Reshaping a Minibinder for Bacterial Phosphopantetheine Adenylyltransferase

Target, bacterial phosphopantetheine adenylyltransferase: MNTALYPGTFDPVHNGHIDLLRRASRTFDRIIVGVARSQTKGALFPLEDRLEMAREATAHLPAVEVKSFKGLLVNAFAEMEADVVIRGVRLFQDFEYEYQMALMNRRLSPEFDVMFLMPSADFLSVSSTLIKDIHRHGGDVSALVPACVTQRLGPAPQEEG
Binder, an 89-residue minibinder, starting sequence: NREEAIEAVRKAMREAILQIKKEINSDRIKVEIEKNRAVAEFGDSRIELSFDEDDFPLRVKITGDNEELYKAFAKPFKQLMKVYQKAQR

Predicted starting complex, target first:
Amino acid sequence: MNTALYPGTFDPVHNGHIDLLRRASRTFDRIIVGVARSQTKGALFPLEDRLEMAREATAHLPAVEVKSFKGLLVNAFAEMEADVVIRGVRLFQDFEYEYQMALMNRRLSPEFDVMFLMPSADFLSVSSTLIKDIHRHGGDVSALVPACVTQRLGPAPQEEG
Amino acid sequence: NREEAIEAVRKAMREAILQIKKEINSDRIKVEIEKNRAVAEFGDSRIELSFDEDDFPLRVKITGDNEELYKAFAKPFKQLMKVYQKAQR
Repeated sequence: MNTALYPGTFDPVHNGHIDLLRRASRTFDRIIVGVARSQTKGALFPLEDRLEMAREATAHLPAVEVKSFKGLLVNAFAEMEADVVIRGVRLFQDFEYEYQMALMNRRLSPEFDVMFLMPSADFLSVSSTLIKDIHRHGGDVSALVPACVTQRLGPAPQEEG
Repeated sequence: NREEAIEAVRKAMREAILQIKKEINSDRIKVEIEKNRAVAEFGDSRIELSFDEDDFPLRVKITGDNEELYKAFAKPFKQLMKVYQKAQR
């Protein structure tokens, strides 16, 4: 059995996440979407909503399970009995950060392994931060996120004045 | 076209691994080059680049904690990323 852990805040989950998971399903028998429980400054959605949206958005992917975790990623990796952590990398700057984090995690646990997956061109610019920014300014994000996310976002905020 | 874009990524993967070999300049570095896979090993550390023909993703697997290997990868990976992003268009 080949198990991957895909950690993140998923606030919210978006079509870039789903594309990556669909493609990773060809490689892994089991993919655990690990939704971080730790406080995220400025989180748009509570943990329960992020879990539900991730489950709804991946219901068509039988290899995918959704769980929450808190604390160190290496502990979640061990607890979930994952063989590798998968991370999406869009830009070179993202890779440098992820690379340093991988080195730190491996020093904490020598069994920690990471695989970096590059998104398709359609999703290179998609991030939860960008989605939140577009929505805050009244933009339509329905093409960038699953329907379950659109439903939970509600109407765009009024102009700030 | 798609076939040319795929081959450009494959070539860039192989070049990245060969550049690591040159930069470390040690008979202890081992490299393995295949059509859809390129690997550099140095001691207990390993960088594996792989390509999935069906979905066109680039995969980077990193094992171990040898900082010399990882530092040697930074510049070649930046070049590989540029090729990959161009090929995705």

The target is an enzyme of coenzyme A biosynthesis. The site considered here combines several surfaces. One target helix supplies the arginines R22, R23 and R26; another supplies the aromatic residues F92, F95 and Y99, with R106 further along. Between them in character is a strand, D113 to M118, mostly hydrophobic but with an acid at its start. Loops add V89, R90 and L91 on one side and P119, S120, A121 and L124 on the other.

Every structure and every binding outcome below was computed by a structure prediction model, not measured in a laboratory. For the starting design, the model gives no arrangement on the target that can be trusted. Each trial changes the current lead, the best design so far by prediction.

The first trial is V60W, in strand 4 of the binder. It brings no clear change in predicted binding, so the starting design remains the current lead. Neither the valine nor the tryptophan has a reliably placed set of contacts, so the structures cannot say what the larger aromatic side chain does here.

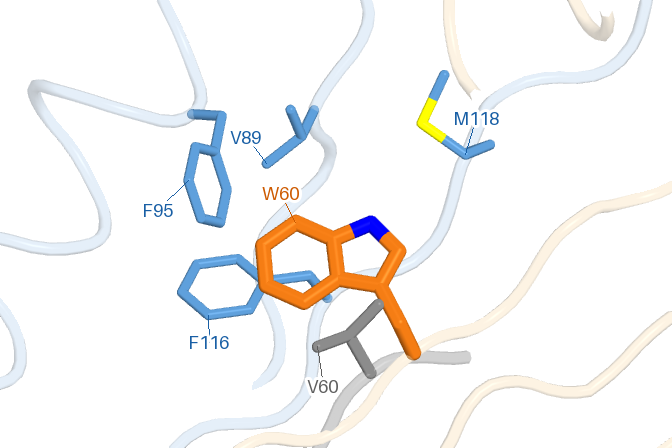
Close-up of V60W, with the old side chain in gray, the new one in orange and the target's V89, F95, F116 and M118 in blue. These views use one predicted model apiece and draw its polar contacts as dashes; the text counts only contacts that most of the models share.

Next comes Q85Y, in helix 2 of the binder. This design is predicted to bind more tightly and becomes the current lead. Q85 had no dependable contacts to compare, but Y85 now has a defined place: its side chain hydrogen-bonds to the backbone of the target's V89 and R90 and lies against M118, P119, A121 and L124. Tyrosine probably suits this spot because it offers both an aromatic face and a polar group.

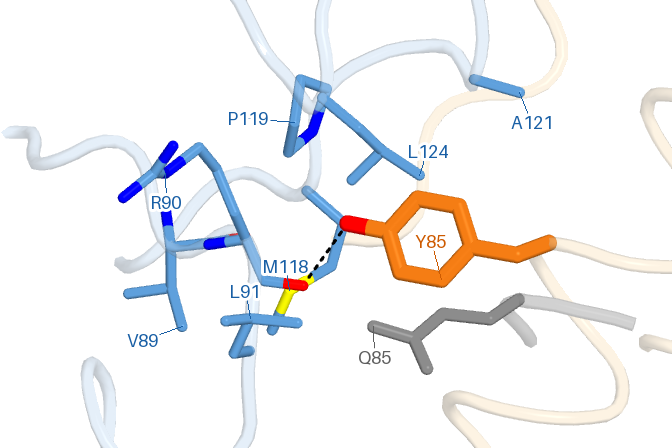
Close-up of Q85Y with the target's V89, R90, L91, M118, P119, A121 and L124.

The trial of F73L, also in helix 2, leaves predicted binding about where it was, and the current lead stands. Phenylalanine and leucine both rest on the target's F95. The likely reason is that leucine, though not aromatic, is still hydrophobic enough to keep that contact.

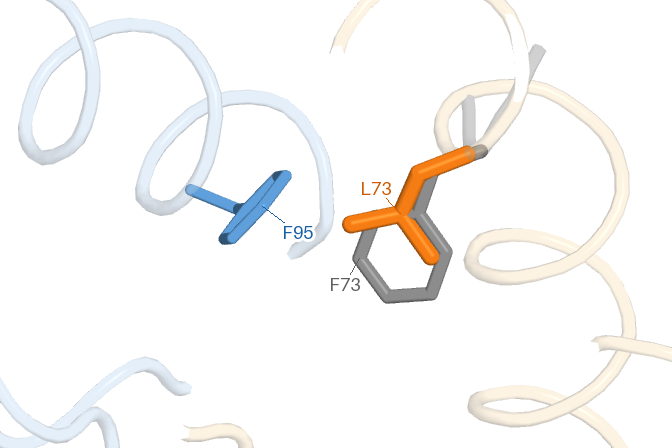
Close-up of F73L with the target's F95.

Q88I, near the end of helix 2, is predicted to bind more weakly and is not carried forward. Q88 touches the target's S120, whereas I88 shifts to A121. Charged contacts elsewhere rearrange too: D54 and K61 of the binder lose salt bridges to R26 and D113, while D55 exchanges R22 for R26. Isoleucine cannot offer the polar group that glutamine has, which may count beside a loop with exposed backbone.

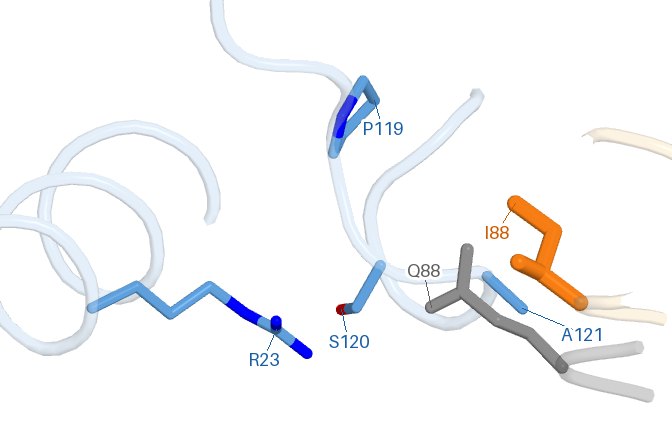
Close-up of Q88I with the target's R23, P119, S120 and A121.

D55N, in the loop before strand 4, makes no clear difference to predicted binding, so D55 stays. The aspartate forms a salt bridge with the target's R22 and lies against R23 and R26. Asparagine gives up the charge but hydrogen-bonds to the backbone of R23, and the binder's own backbone at this position also bonds to R23. D52 and D54 lose their salt bridges with R26. The new hydrogen bonds may offset the lost charge pairing.

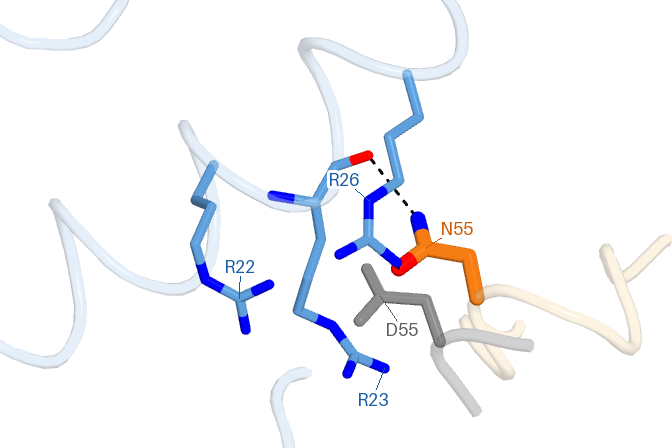
Close-up of D55N with the target's R22, R23 and R26.

In P57F, at the start of strand 4, the substitution is predicted to bind much more tightly, and it joins Q85Y in the current lead. P57 made only slight contact with the target's R23; F57 covers both R23 and L117. The larger hydrophobic surface is a plausible source of the gain. Other contacts shift as well: D55 now pairs with R23, K61 reaches M115 and Q88 reaches A121, while V60 loses its contact with F116.

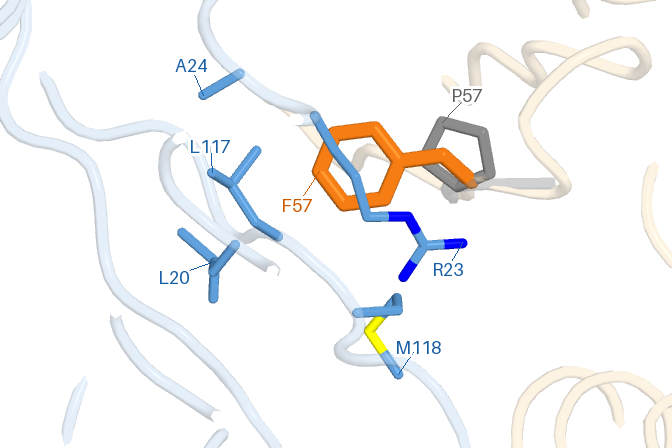
Close-up of P57F with the target's L20, R23, A24, L117 and M118.

M81Y, in helix 2, is computed to bind about as well as the current lead, which therefore keeps its methionine. Both side chains lie against the target's L91, F92 and M118. Tyrosine adds a hydrogen bond to the backbone of R90, while neighboring Y85 trades its bond to V89 for one to P119. The extra polar contact brings no clear predicted benefit.

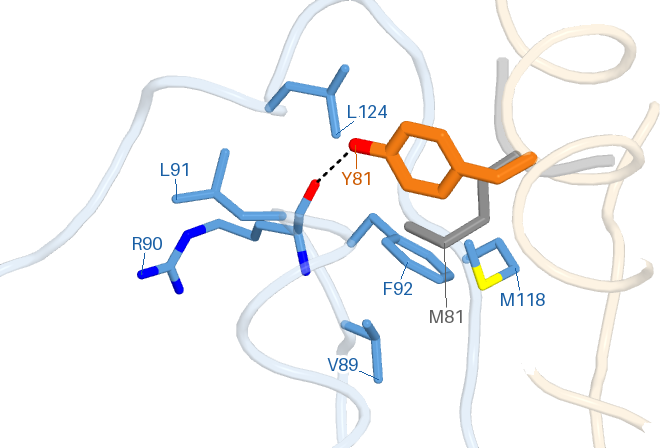
Close-up of M81Y with the target's V89, R90, L91, F92, M118 and L124.

With Y84W, one residue before Y85, predicted binding becomes much weaker, and the current lead is unchanged. Y84 hydrogen-bonds to the backbone of the target's M118 and also lies against that residue. W84 keeps the hydrophobic contact but bonds to the backbone of P119 instead. Y85 loses its packing against P119, and D55 loses its salt bridge with R23. Tryptophan's greater bulk may disturb this crowded region, though the contacts alone do not account for so large a drop.

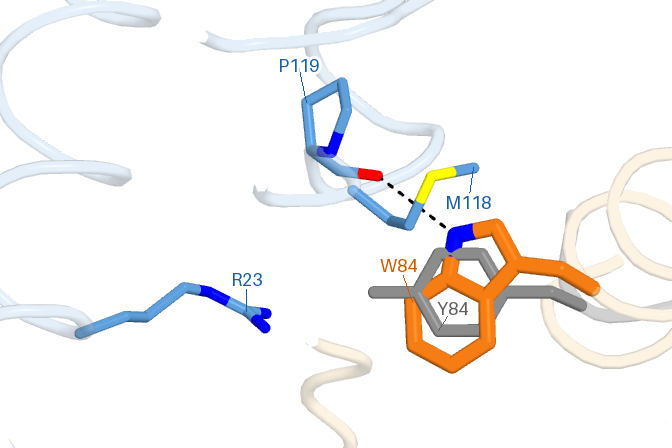
Close-up of Y84W with the target's R23, M118 and P119.

K78T, again in helix 2, is also predicted to bind much more weakly, so the lysine stays. The long side chain of K78 lies along the target's F92, which the short threonine hardly reaches. Y85 also loses its contact with M118. The loss of reach at position 78 probably contributes, because lysine can cover an aromatic ring with its hydrocarbon portion.

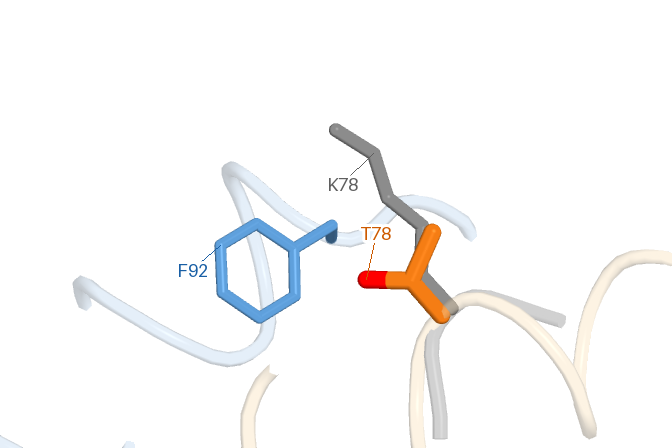
Close-up of K78T with the target's F92.

F73L is now tried again, this time alongside Q85Y and P57F. It is predicted to bind more weakly, and F73 is retained. As before, both side chains touch the target's F95. Leucine lacks the aromatic ring, which may matter more in this lead, but the listed contacts do not show why the result differs from the earlier one.

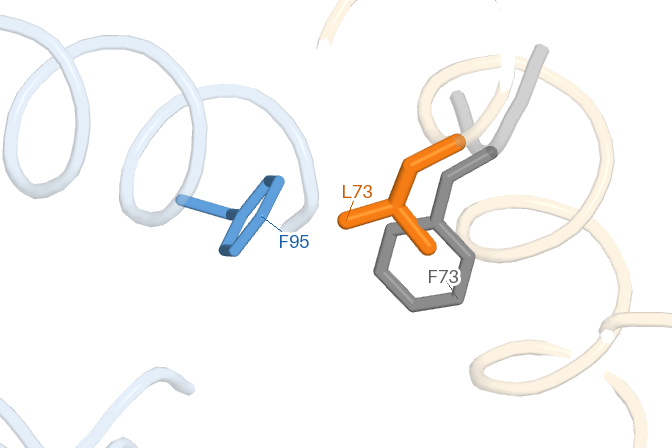
Close-up of F73L in the later lead, with the target's F95.

K61Y, in strand 4, has no clear effect on predicted binding, and the lead keeps its lysine. K61 forms a salt bridge with the target's D113 and rests on M115. Y61 replaces the charge pair with a hydrogen bond to D113 and spreads over M1, D113, V114 and M115. The backbone bond from I62 to R106 disappears. Wider contact may compensate for the lost salt bridge.

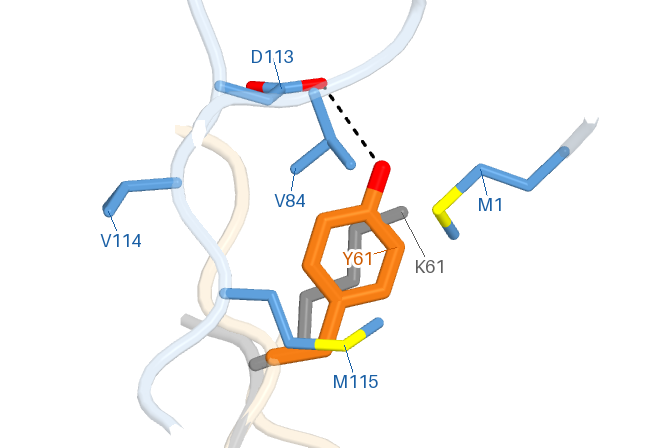
Close-up of K61Y with the target's M1, V84, D113, V114 and M115.

I62W, the next position in the strand, is predicted to bind more weakly and is set aside. I62 sits among the target's F95, Y99 and F116. W62 still touches F95 and Y99 but loses F116, although the backbone bond to R106 remains and V60 picks up F116. The tryptophan may simply be too large to fit among all three aromatic residues.

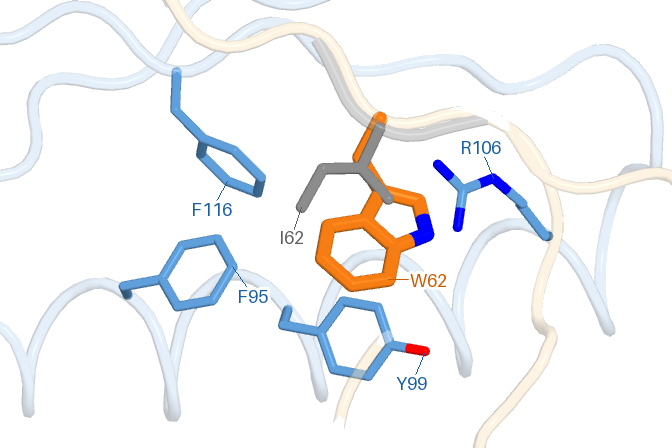
Close-up of I62W with the target's F95, Y99, R106 and F116.

T63K, at the end of the same strand, leaves predicted binding essentially level, so the threonine remains. T63 makes only slight contact with the target's R106 and D113, while K63 forms a salt bridge with D113. Since K61 already pairs with that acid in the lead, a second positive charge may add little.

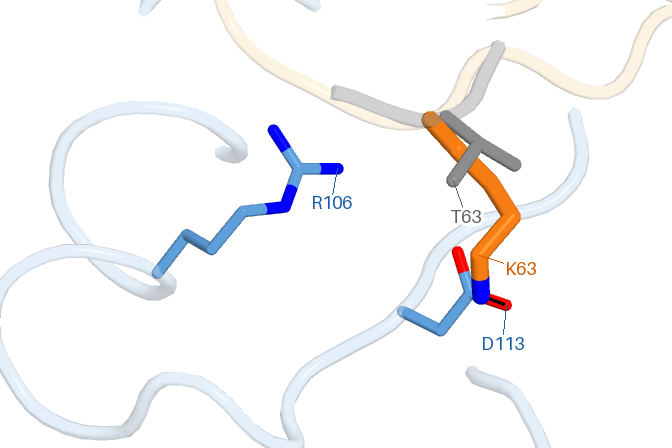
Close-up of T63K with the target's R106 and D113.

F73A returns to helix 2 and is predicted to bind more weakly; the lead keeps F73. The small alanine has no lasting contact with the target, so the packing against F95 is gone. F77 and Y85 also lose their contacts with M118. Loss of hydrophobic surface is the likeliest cause.

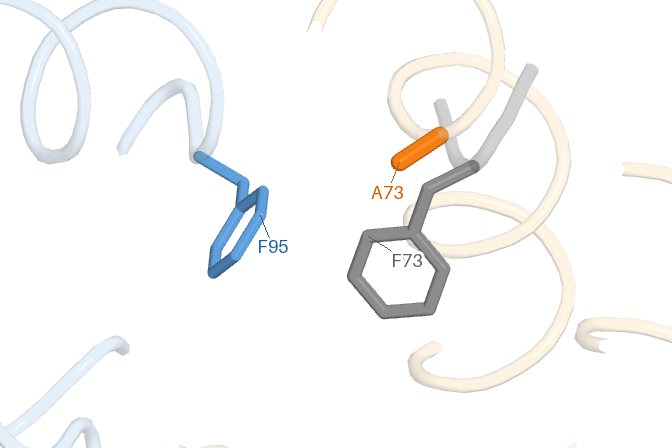
Close-up of F73A with the target's F95.

G64R, in the loop after strand 4, is expected to bind more weakly, and the glycine is kept. The backbone of G64 hydrogen-bonds to the target's R106. With arginine there, that bond and the one from I62 are lost, and the new side chain only grazes R106 and D113. D65 gains contact with Y99, evidently without full compensation. Placing a positive charge near R106 may be unfavorable.

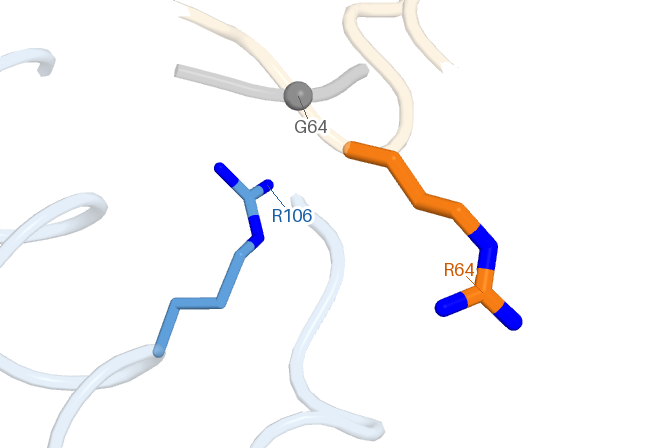
Close-up of G64R with the target's R106.

L58I, in strand 4, is predicted to bind more weakly, so L58 remains. Both residues bond backbone to backbone with the target's M118 and pack against its side chain. The visible losses lie elsewhere: D55 from R23, F57 from L117 and I62 from R106. Isoleucine's different shape may disturb the strand, but its direct contacts do not explain the result.

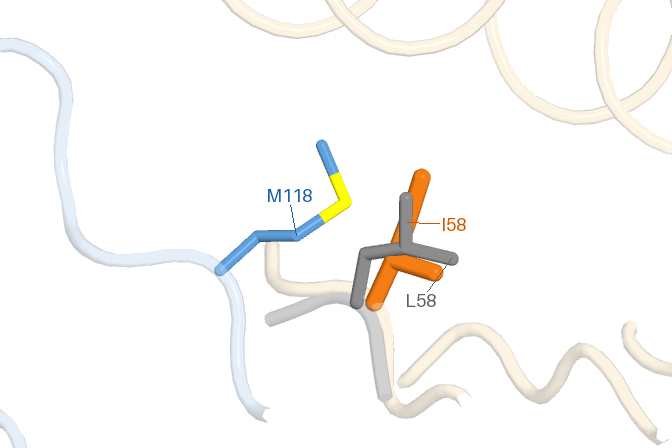
Close-up of L58I with the target's M118.

F77Y, in the middle of helix 2, is predicted to bind much more weakly and is not adopted. Both side chains lie against the target's F92, F95 and M118. Tyrosine adds a polar hydroxyl group, which may be costly in such hydrophobic surroundings. M81 also loses L91 and F92.

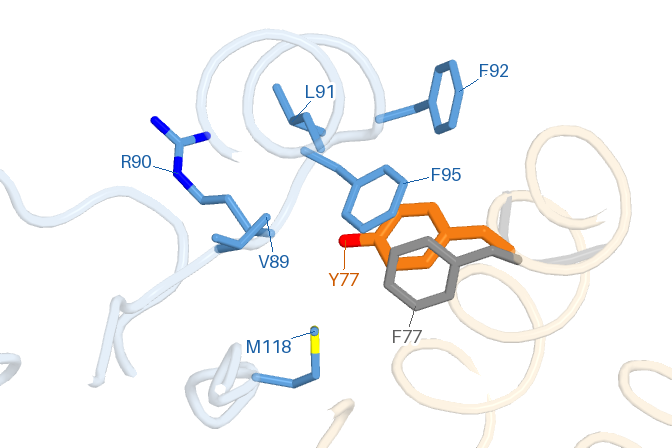
Close-up of F77Y with the target's V89, R90, L91, F92, F95 and M118.

V60L revisits the position of the first trial, now within the later lead. It is predicted to bind more tightly and becomes the current lead. V60 contributes a backbone-to-backbone bond with the target's F116; L60 keeps it and adds side-chain packing on F95 and F116. The added hydrophobic reach probably helps, even though D55 loses R23 and the backbones of I62 and G64 lose R106.

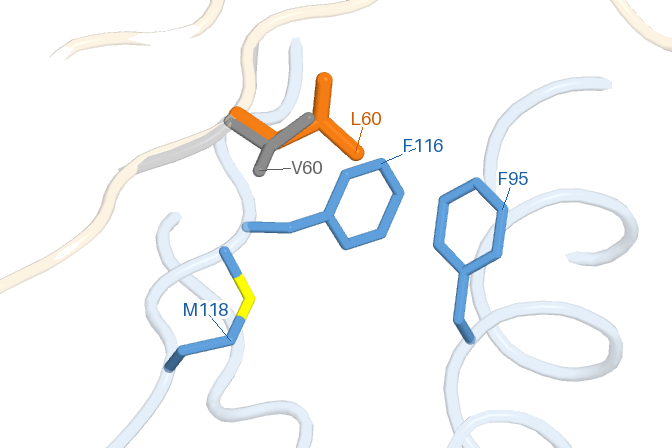
Close-up of V60L with the target's F95, F116 and M118.

The overall best design carries Q85Y, P57F and V60L, and is predicted to bind much more tightly than the starting design, with a confidently modelled interface.

Final binder sequence: NREEAIEAVRKAMREAILQIKKEINSDRIKVEIEKNRAVAEFGDSRIELSFDEDDFFLRLKITGDNEELYKAFAKPFKQLMKVYYKAQR

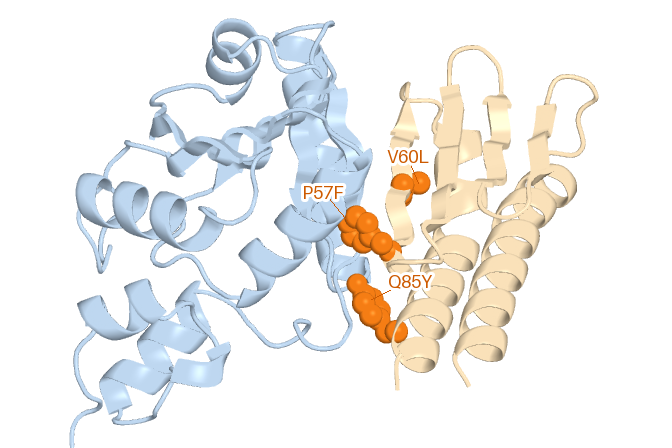
The whole final complex, with the target in pale blue, the binder in pale orange and the side chains that differ from the start as orange spheres.

For this target, the predictions favor a binder that joins a strand to the target's strand and lays a helix over its aromatic residues. In the binder's strand 4, F57 covers R23 and L117, L58 meets M118, L60 reaches F95 and F116, and I62 sits on F95 and Y99. These positions favor hydrophobic side chains of fitting size: isoleucine at 58 and tryptophan at 62 are predicted to be worse. Tryptophan at 60 showed no clear gain, but it was tried only in the poorly defined starting design.

In helix 2, the predictions favor phenylalanine at 77, without an added hydroxyl, and a long side chain such as lysine at 78 over F92. Phenylalanine is the safer choice at 73, although leucine matched it in one lead. Tyrosine is favored at 84 and 85, where it combines packing with hydrogen bonds to the target's backbone, and glutamine is preferred to isoleucine at 88.

Acids near R22, R23 and R26 and a lysine near D113 suit the local charges, but the exact partner or group seems flexible: D55N, K61Y and T63K all made no clear difference, nor did M81Y. The predictions advise against arginine at 64, beside R106, and against assuming that a larger side chain or one more polar contact will help.